# Substitutions in a minibinder against a DUF5606 domain-containing protein

The starting design is an 80-residue helical minibinder that lays its first helix across strands and loops of its target, a DUF5606 domain-containing protein from Flavobacteriales. All structures and binding effects described here are computed predictions, not laboratory measurements.

Target sequence: MSLEKIIAIAGKPGLFKLVTQTRAGFIAESLIDHKKLSVSIQQNVSVLSEIAIYTLNEELPLKQVFLKIKEKENGQPTRVTSKESKDKLEEYFFEVLPDYDEDRVYVSDIKKVIQWYNLLQKHNLLPELNDGADKKQDEEE

Starting design: RKERVRNLYNFFIIMGRLYVEEGGEELKEDAEEFYRNLRKIMKRAEEVDDEEELEESESKMRSAFSSFYSSVLRKRRRRQ

Modelled complex:
């Protein structure tokens, strides 16, 4: 499964799959309760495949961050939750991505990454190491 | 505002991906040009704080989508 079809919607819990276009926008389906909703141009959305995490060298696509967590956790849920203290969350994320930019990556971002990883893991939607979806395709655009 | 421009960017990326999924390989090249144009517009919008230039960025994104959507309609007509 490619993250190109997974989005986050501001003010709505969880992640959504893209379903189809409509006259005024598109229909998305919640990964949590499988309910469909109509999304318009007025709502704030984020496409997971367009997200990257700041590092001290170059930005790392979110897909690659999820793959690092998957390797660390052997495909299981994370050993920490998004409810842990700031210090624990930052320590965990450093273990995952030692070169992340601590000045530009906030604890709230770390919490979202952990929450999204665990949601995708629960639904068997984590990226695969060899599925071939990568930024090479995005960079040619 | 920049946030409005960024939200429009994400919305049009989504619309492009949905139309390519429906229309298939025939739209892939048009969509890639559309995404490239959107990214160029977004990059400029990140560099400016002038409200008039940000409004121009929004207009450019809407125009880019209109051009892409024309390609969608042309290819749907060929399939009929």
């Amino acid at each position: 499964m490619s993250l190109e079809k997974i989005i986050a919607i501001a003010g709505k819990p969880g992640l959504f799959k893209l379903v189809t276009q409509t006259r005024a926008g598109f229909i998305a389906e919640s990964l949590i309760d499988h309910k469909k909703l109509s999304v318009s141009i007025q709502q704030n959305v984020s496409v997971l495949s367009e997200i990257a995490i700041y590092t001290l060298n170059e930005e790392l696509p979110l897909k690659q961050v999820f793959l690092k967590i998957k390797e660390k956790e052997n495909g299981q849920p994370t050993r920490v939750t998004s409810k842990e203290s700031k210090d624990k969350l930052e320590e965990y994320f450093f273990e995952v991505l030692p070169d992340y930019d601590e000045d530009r990556v906030y604890v709230s971002d770390i919490k979202k990454v952990i929450q999204w990883y665990n949601l995708l893991q629960k639904h068997n939607l984590l990226p695969e190491l060899n599925d071939g979806a990568d930024k090479k395709q995005d960079e040619e655009e | 505002r920049k946030e409005r421009v960024r939200n429009l960017y994400n919305f049009f990326i989504i619309m492009g991906r949905l139309y390519v999924e429906e229309g298939g390989e025939e739209l892939k090249e048009d969509a890639e040009e559309f995404y490239r144009n959107l990214r160029k517009i977004m990059k400029r919008a990140e560099e400016v704080d002038d409200e008039e230039e940000l409004e121009e960025s929004e207009s450019k994104m809407r125009s880019a989508f209109s051009s892409f959507y024309s390609s969608v309609l042309r290819k749907r007509r060929r399939r009929q």

On the binder's first helix, F11, I14, M15 and L18 cover a largely nonpolar surface around target F26. Polar contacts flank this patch: binder E21 pairs with target K5, and binder Y9, R17 and R39, the last on the second helix, converge on target E50.

Each trial modifies the baseline, the best design up to that point. Residues belong to the binder unless identified as the target's.

## Trial 1: L8→I/R36→N/R39→P

With these substitutions, the design is expected to be a weaker binder. I8 rests against target I41 as leucine does, and position 36 has no stable contact in either form. Proline at 39 removes the salt bridge to target E50 and may also distort the second helix, making it the likeliest cause. The baseline is retained.

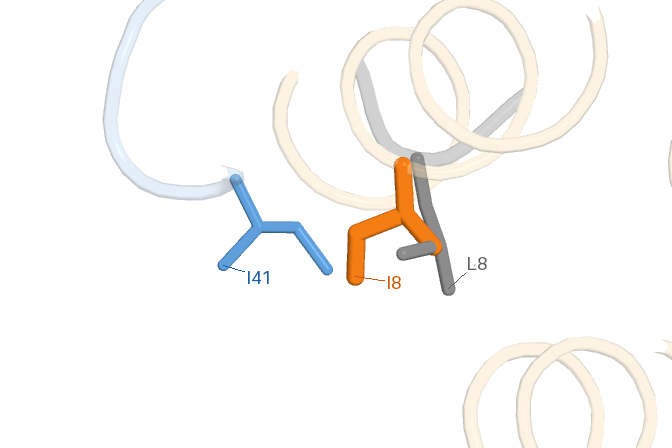
L8→I beside target I41, with the old side chain in gray, the new one in orange and target residues in blue. Here and below, any dashes link polar atoms that lie close in one sampled model; the discussion ignores those that don't recur across predictions.

## Trial 2: Y9→T/I14→V/E32→D

Predicted binding is reduced, and the set is dropped. In the baseline, Y9 hydrogen-bonds to target E50, E32 touches target E141, and I14 nestles among target I7, L18, F26, V45 and V47. Every replacement is shorter and may fall short of these partners, but the variant's placement is too uncertain to tell.

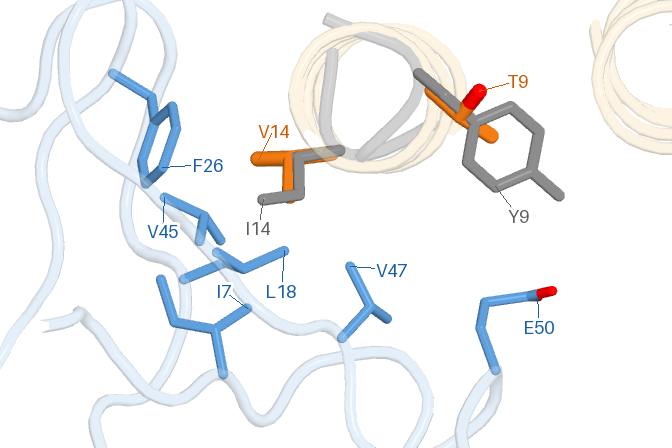
I14→V and Y9→T with target I7, L18, F26, V45, V47 and E50.

## Trial 3: L18→E

L18→E is predicted to diminish binding sharply and is rejected. The binder's leucine lies against target L18, T20, Q21 and F26, whereas the glutamate variant has no reliable bound position. Burying a carboxylate on this largely nonpolar surface would strip away its water with no positive partner to compensate, a plausible reason for the loss.

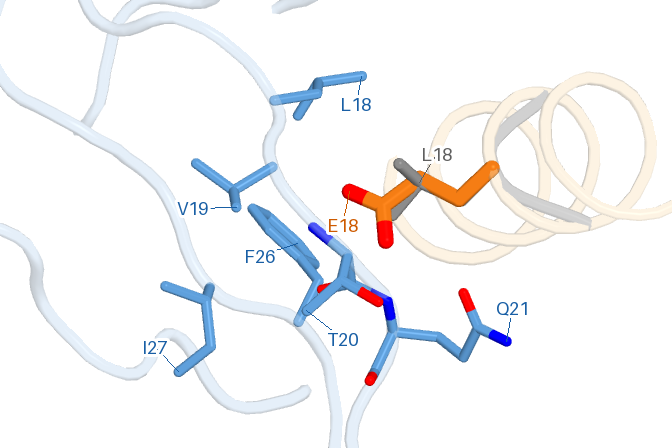
L18→E, laid onto the earlier design's pose, with target L18, T20, Q21 and F26.

## Trial 4: N10→H

The N10→H variant is expected to be a much stronger binder and becomes the baseline. Asparagine touches only target V45. Histidine extends across target V45, S46, V47 and E50 and forms a hydrogen bond to the backbone of target V47. Its ring probably suits this strand because it combines a flat packing surface with nitrogens able to satisfy an exposed backbone group.

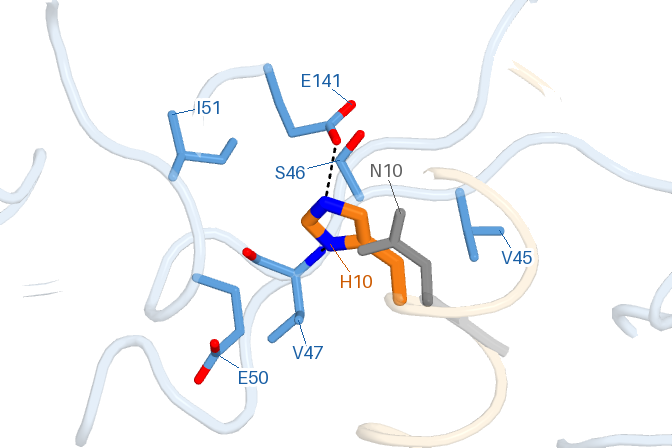
N10→H with target V45, S46, V47 and E50.

## Trial 5: I14→V/R17→K/E21→K

This combination ranks far lower and is discarded. No dependable complex emerges, so only the baseline contacts offer clues. Valine trims the central I14, lysine may not reproduce the bonds from R17 to target E4, S49 and E50, and K21 puts a positive charge where glutamate pairs with target K5.

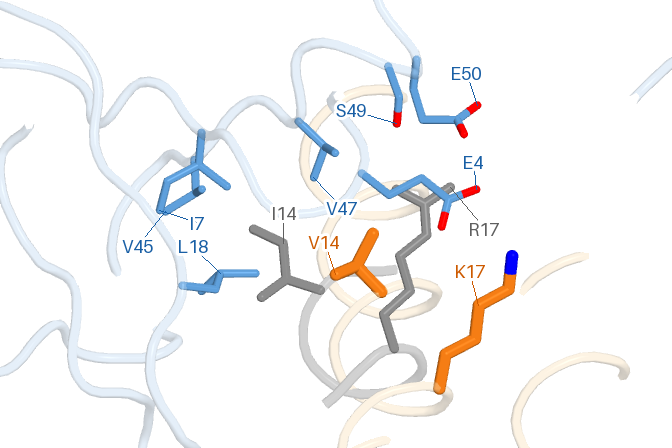
I14→V and R17→K with target E4, I7, L18, V45, V47, S49 and E50.

## Trial 6: R6→K/R39→N/K43→A

Predicted binding falls steeply, so the baseline stands. Neither R6 nor K43 holds a lasting contact with the target, which directs suspicion to R39 and its salt bridge with target E50. However, the variant cannot be docked with confidence, and the other substitutions may contribute.

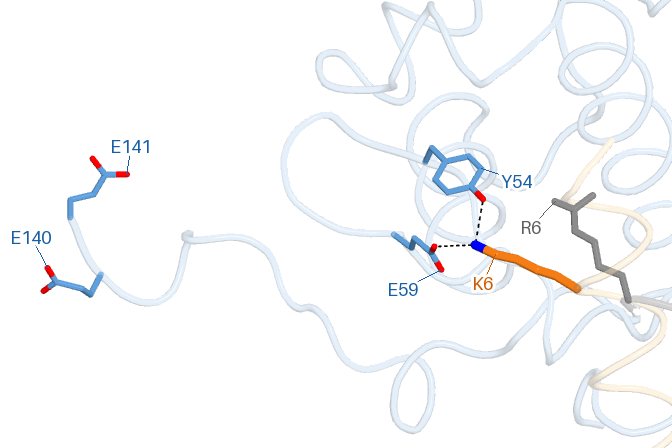
R6→K with target Y54, E59, E140 and E141.

## Trial 7: R6→N/R17→K/L18→Q/Y19→W

Together these are predicted to diminish binding greatly, and none is kept. The way the variant sits is unresolved. Glutamine at 18 is neutral but still polar, so it may share the difficulty of glutamate over target F26. The changes to R17, which reaches target E50, and Y19, which leans on target Q21, prevent a firm attribution.

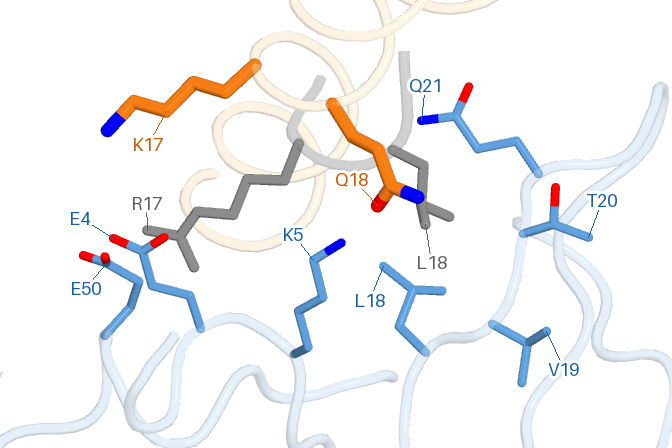
L18→Q and R17→K with target E4, L18, T20, Q21 and E50.

## Trial 8: H10→Y/F11→M/L18→S/Y19→M

The resulting design is expected to be a far weaker binder and is set aside. It gives no trustworthy binding geometry. The substitutions remove the histidine that bonds to target V47, the phenyl ring lying on target G25, F26, S40 and I41, and most of the nonpolar bulk at 18. Any of these losses could matter.

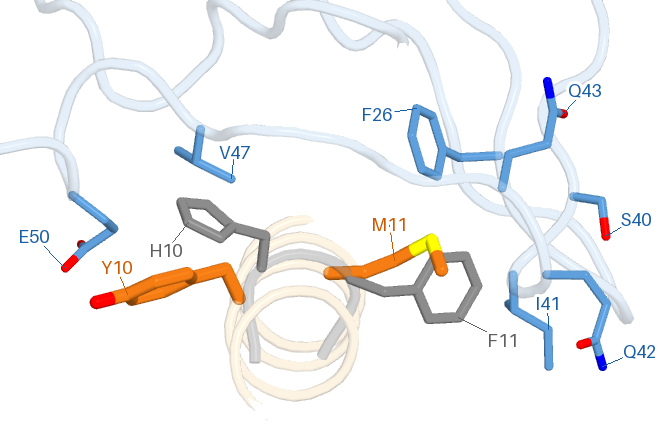
F11→M and H10→Y with target F26, S40, I41, V47 and E50.

## Trial 9: E22→Q/K40→R/K43→R

Predicted binding is essentially unchanged, and the baseline stays. Q22 hydrogen-bonds to target Q21 just as glutamate does, suggesting that this contact needs no charge. Positions 40 and 43 on the second helix remain positive and form no persistent contact with the target.

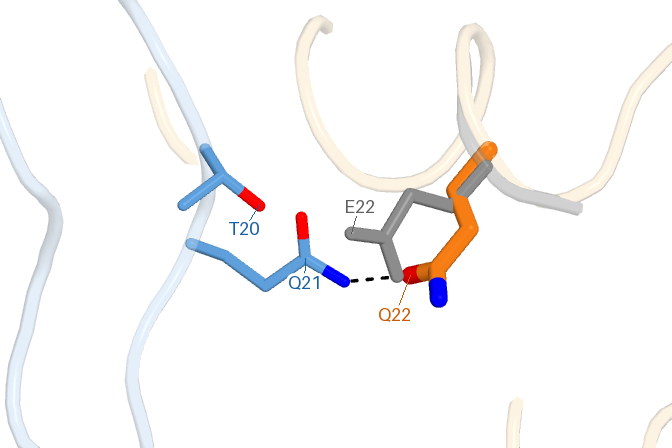
E22→Q with target T20 and Q21.

## Trial 10: R6→M/F12→V/I14→V/R62→E

This variant ranks lower and is not adopted. V14 keeps target L18 and F26 but loses target I7, V45 and V47, suggesting that valine underfills the site. Target I41 also loses its contacts with L8 and F12, and a glancing one with R62. R17 gains a salt bridge to target E4 while giving up its bond to target S49. Thinner nonpolar packing is a reasonable explanation, though no substitution is isolated.

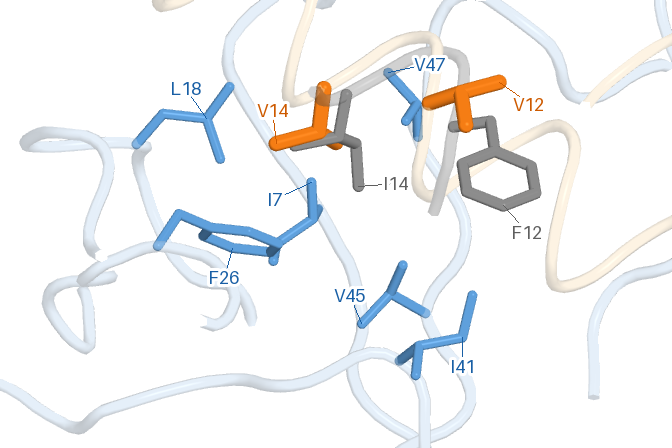
I14→V and F12→V with target I7, L18, F26, I41, V45 and V47.

## Trial 11: Y9→F/V20→G/E22→Q

Predicted binding is improved, and all three substitutions enter the baseline. F9 still lies against target E50 without the tyrosine's hydrogen bond, Q22 keeps its bond to target Q21, and position 20 stays clear of the target. Nearby, I13 now meets target V47, and R17 exchanges its bond to target S49 for a salt bridge with target E4. A small adjustment of the helix may underlie the gain, which cannot be assigned to one substitution.

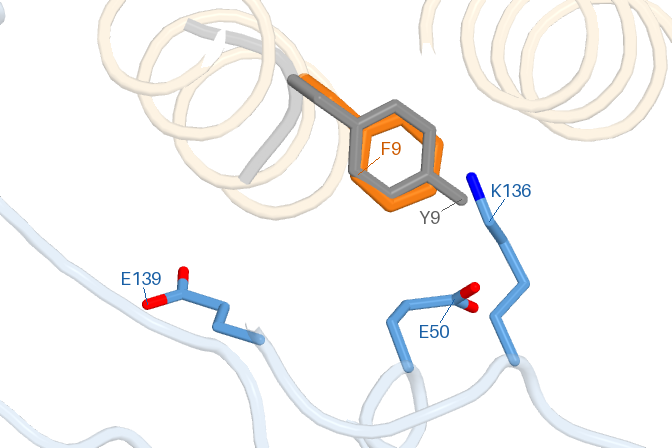
Y9→F with target E50, K136 and E139.

## Trial 12: K43→R

K43→R ranks level with the baseline and is not carried forward. Neither side chain engages the target consistently. H10 loses its contact with target E50 at no evident cost, which suggests that its other contacts matter more.

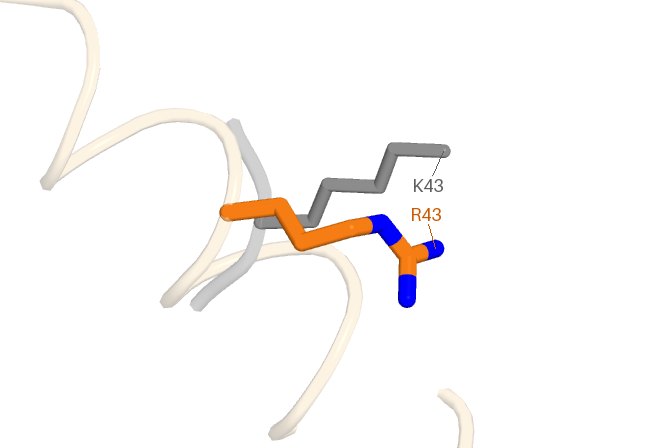
K43→R, with no target residue close enough to be drawn.

## Trial 13: R39→N

On its own, R39→N is predicted to diminish binding, so arginine stays. The short, neutral asparagine only grazes target E50, and the salt bridge disappears. I13 also loses target V47 and E50, while R17 reverts from its salt bridge with target E4 to a hydrogen bond with target S49. The long, positive R39 thus appears to help seat the neighboring helix, consistent with trials 1 and 6.

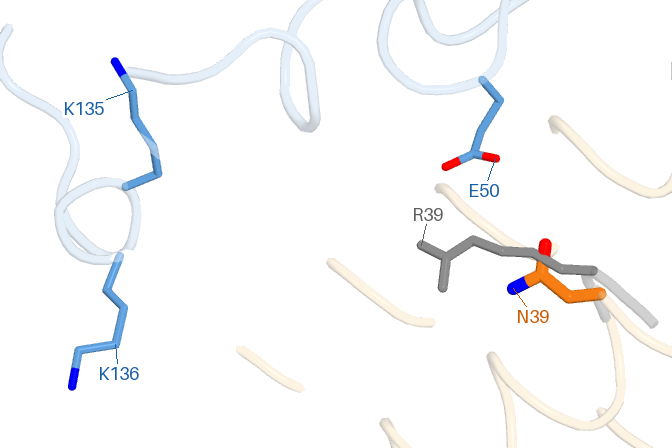
R39→N with target E50, K135 and K136.

## Trial 14: R1→G/R17→V/K40→R/E52→A

The design carrying this set is expected to be a stronger binder and takes over as the baseline. V17 still touches target E4 but forfeits the salt bridges to target E4 and E50, and the other three positions have no regular contact with the target. The contacts do not explain the gain. They do indicate that the salt bridges from position 17 are dispensable in this setting, where R39 still pairs with target E50.

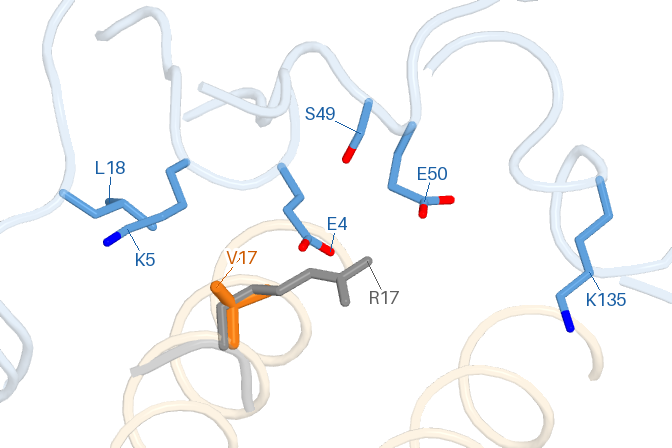
R17→V with target E4, K5, S49 and E50.

## Trial 15: H10→F/F11→Y/M15→K/E21→K

Predicted binding is greatly reduced, and the baseline is kept. F10 covers target V45, S46 and V47 but cannot make the backbone hydrogen bond. Y11 retains only target I41, and K15 merely brushes target Q21, T22 and G25, so both lose target F26. K21 replaces attraction to target K5 with a like charge nearby. Each change is a plausible contributor.

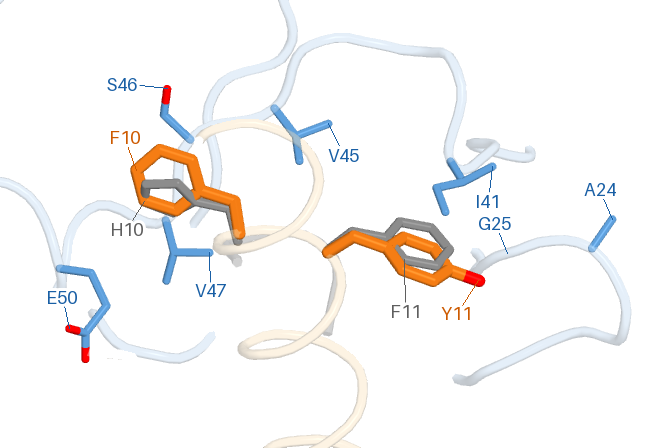
H10→F and F11→Y with target G25, I41, V45, S46 and V47.

## Trial 16: H10→Q/V17→I/E21→D/R36→K

This set ranks much lower and is abandoned. Q10 preserves the hydrogen bond to the backbone of target V47 but no longer packs against that residue. I17 touches target K5 instead of target E4, and binder L18 loses target L18. D21 keeps the salt bridge to target K5, and position 36 remains out of contact. The polar links survive, so poorer packing is the more likely cause.

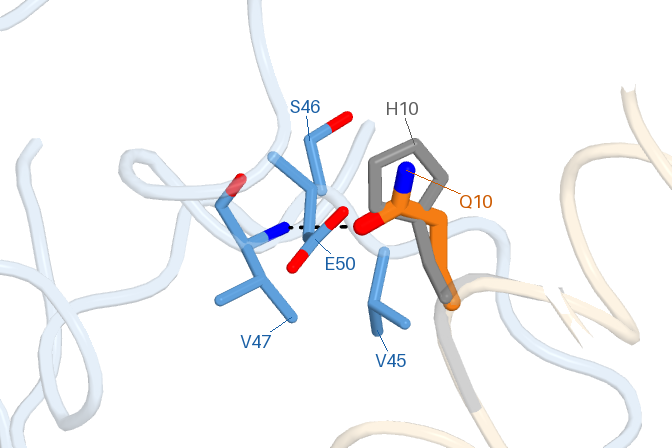
H10→Q with target V45, S46, V47 and E50.

## Trial 17: K43→R

On the present baseline, K43→R leaves predicted binding about the same and is not retained. Arginine makes only a marginal contact with target E140, where lysine has none, apparently too little to matter.

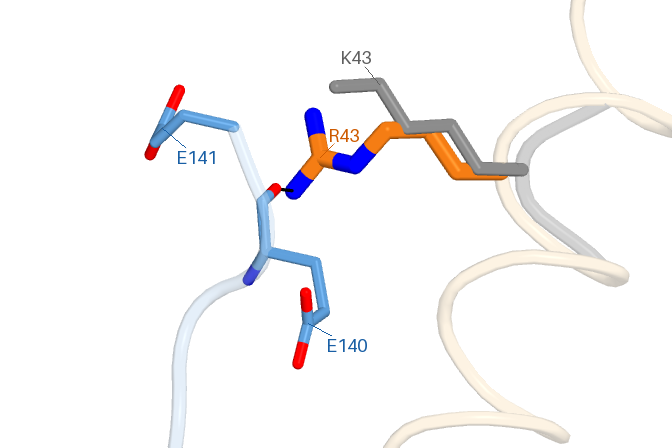
K43→R with target E140 and E141.

## The final design and what the target favors

The best design overall comes from trial 14 and carries R1→G/Y9→F/N10→H/R17→V/V20→G/E22→Q/K40→R/E52→A. Its interface is modelled with confidence, and it is expected to be a much stronger binder than the starting design.

Final design: GKERVRNLFHFFIIMGVLYGEQGGEELKEDAEEFYRNLRRIMKRAEEVDDEAELEESESKMRSAFSSFYSSVLRKRRRRQ

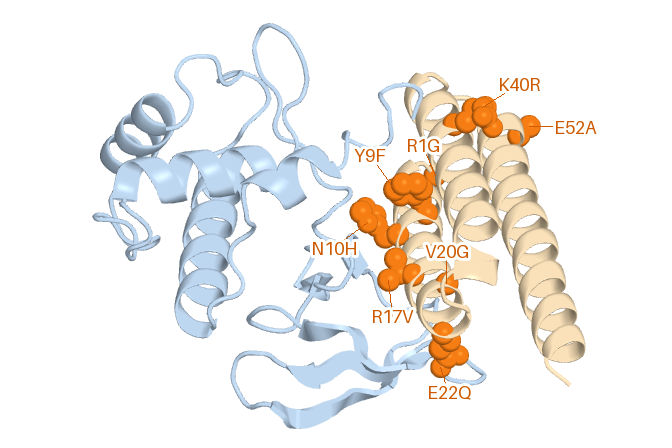
The whole final complex, with the target in pale blue, the binder in pale orange and side chains that differ from the start as orange spheres.

The predictions favor a nonpolar helical face, formed by F11, I14, M15 and L18, over target F26 and its neighbors. The case is clearest for leucine at 18, where glutamate alone is very costly. Valine at 14 and replacements at 11 and 15 also accompany losses, though always alongside other substitutions.

At the edge of this patch, histidine is favored at 10, probably because it both packs along target V45 to V47 and bonds to the backbone. Arginine is favored at 39, opposite target E50, and an acidic residue appears to suit 21, opposite target K5. Position 9 accepts phenylalanine, 17 accepts valine and 22 needs no charge, while lysine and arginine serve equally at 43.

The predictions argue against polar or undersized side chains in the central patch, a positive charge facing target K5, and loss of either the histidine at 10 or the salt bridge from 39.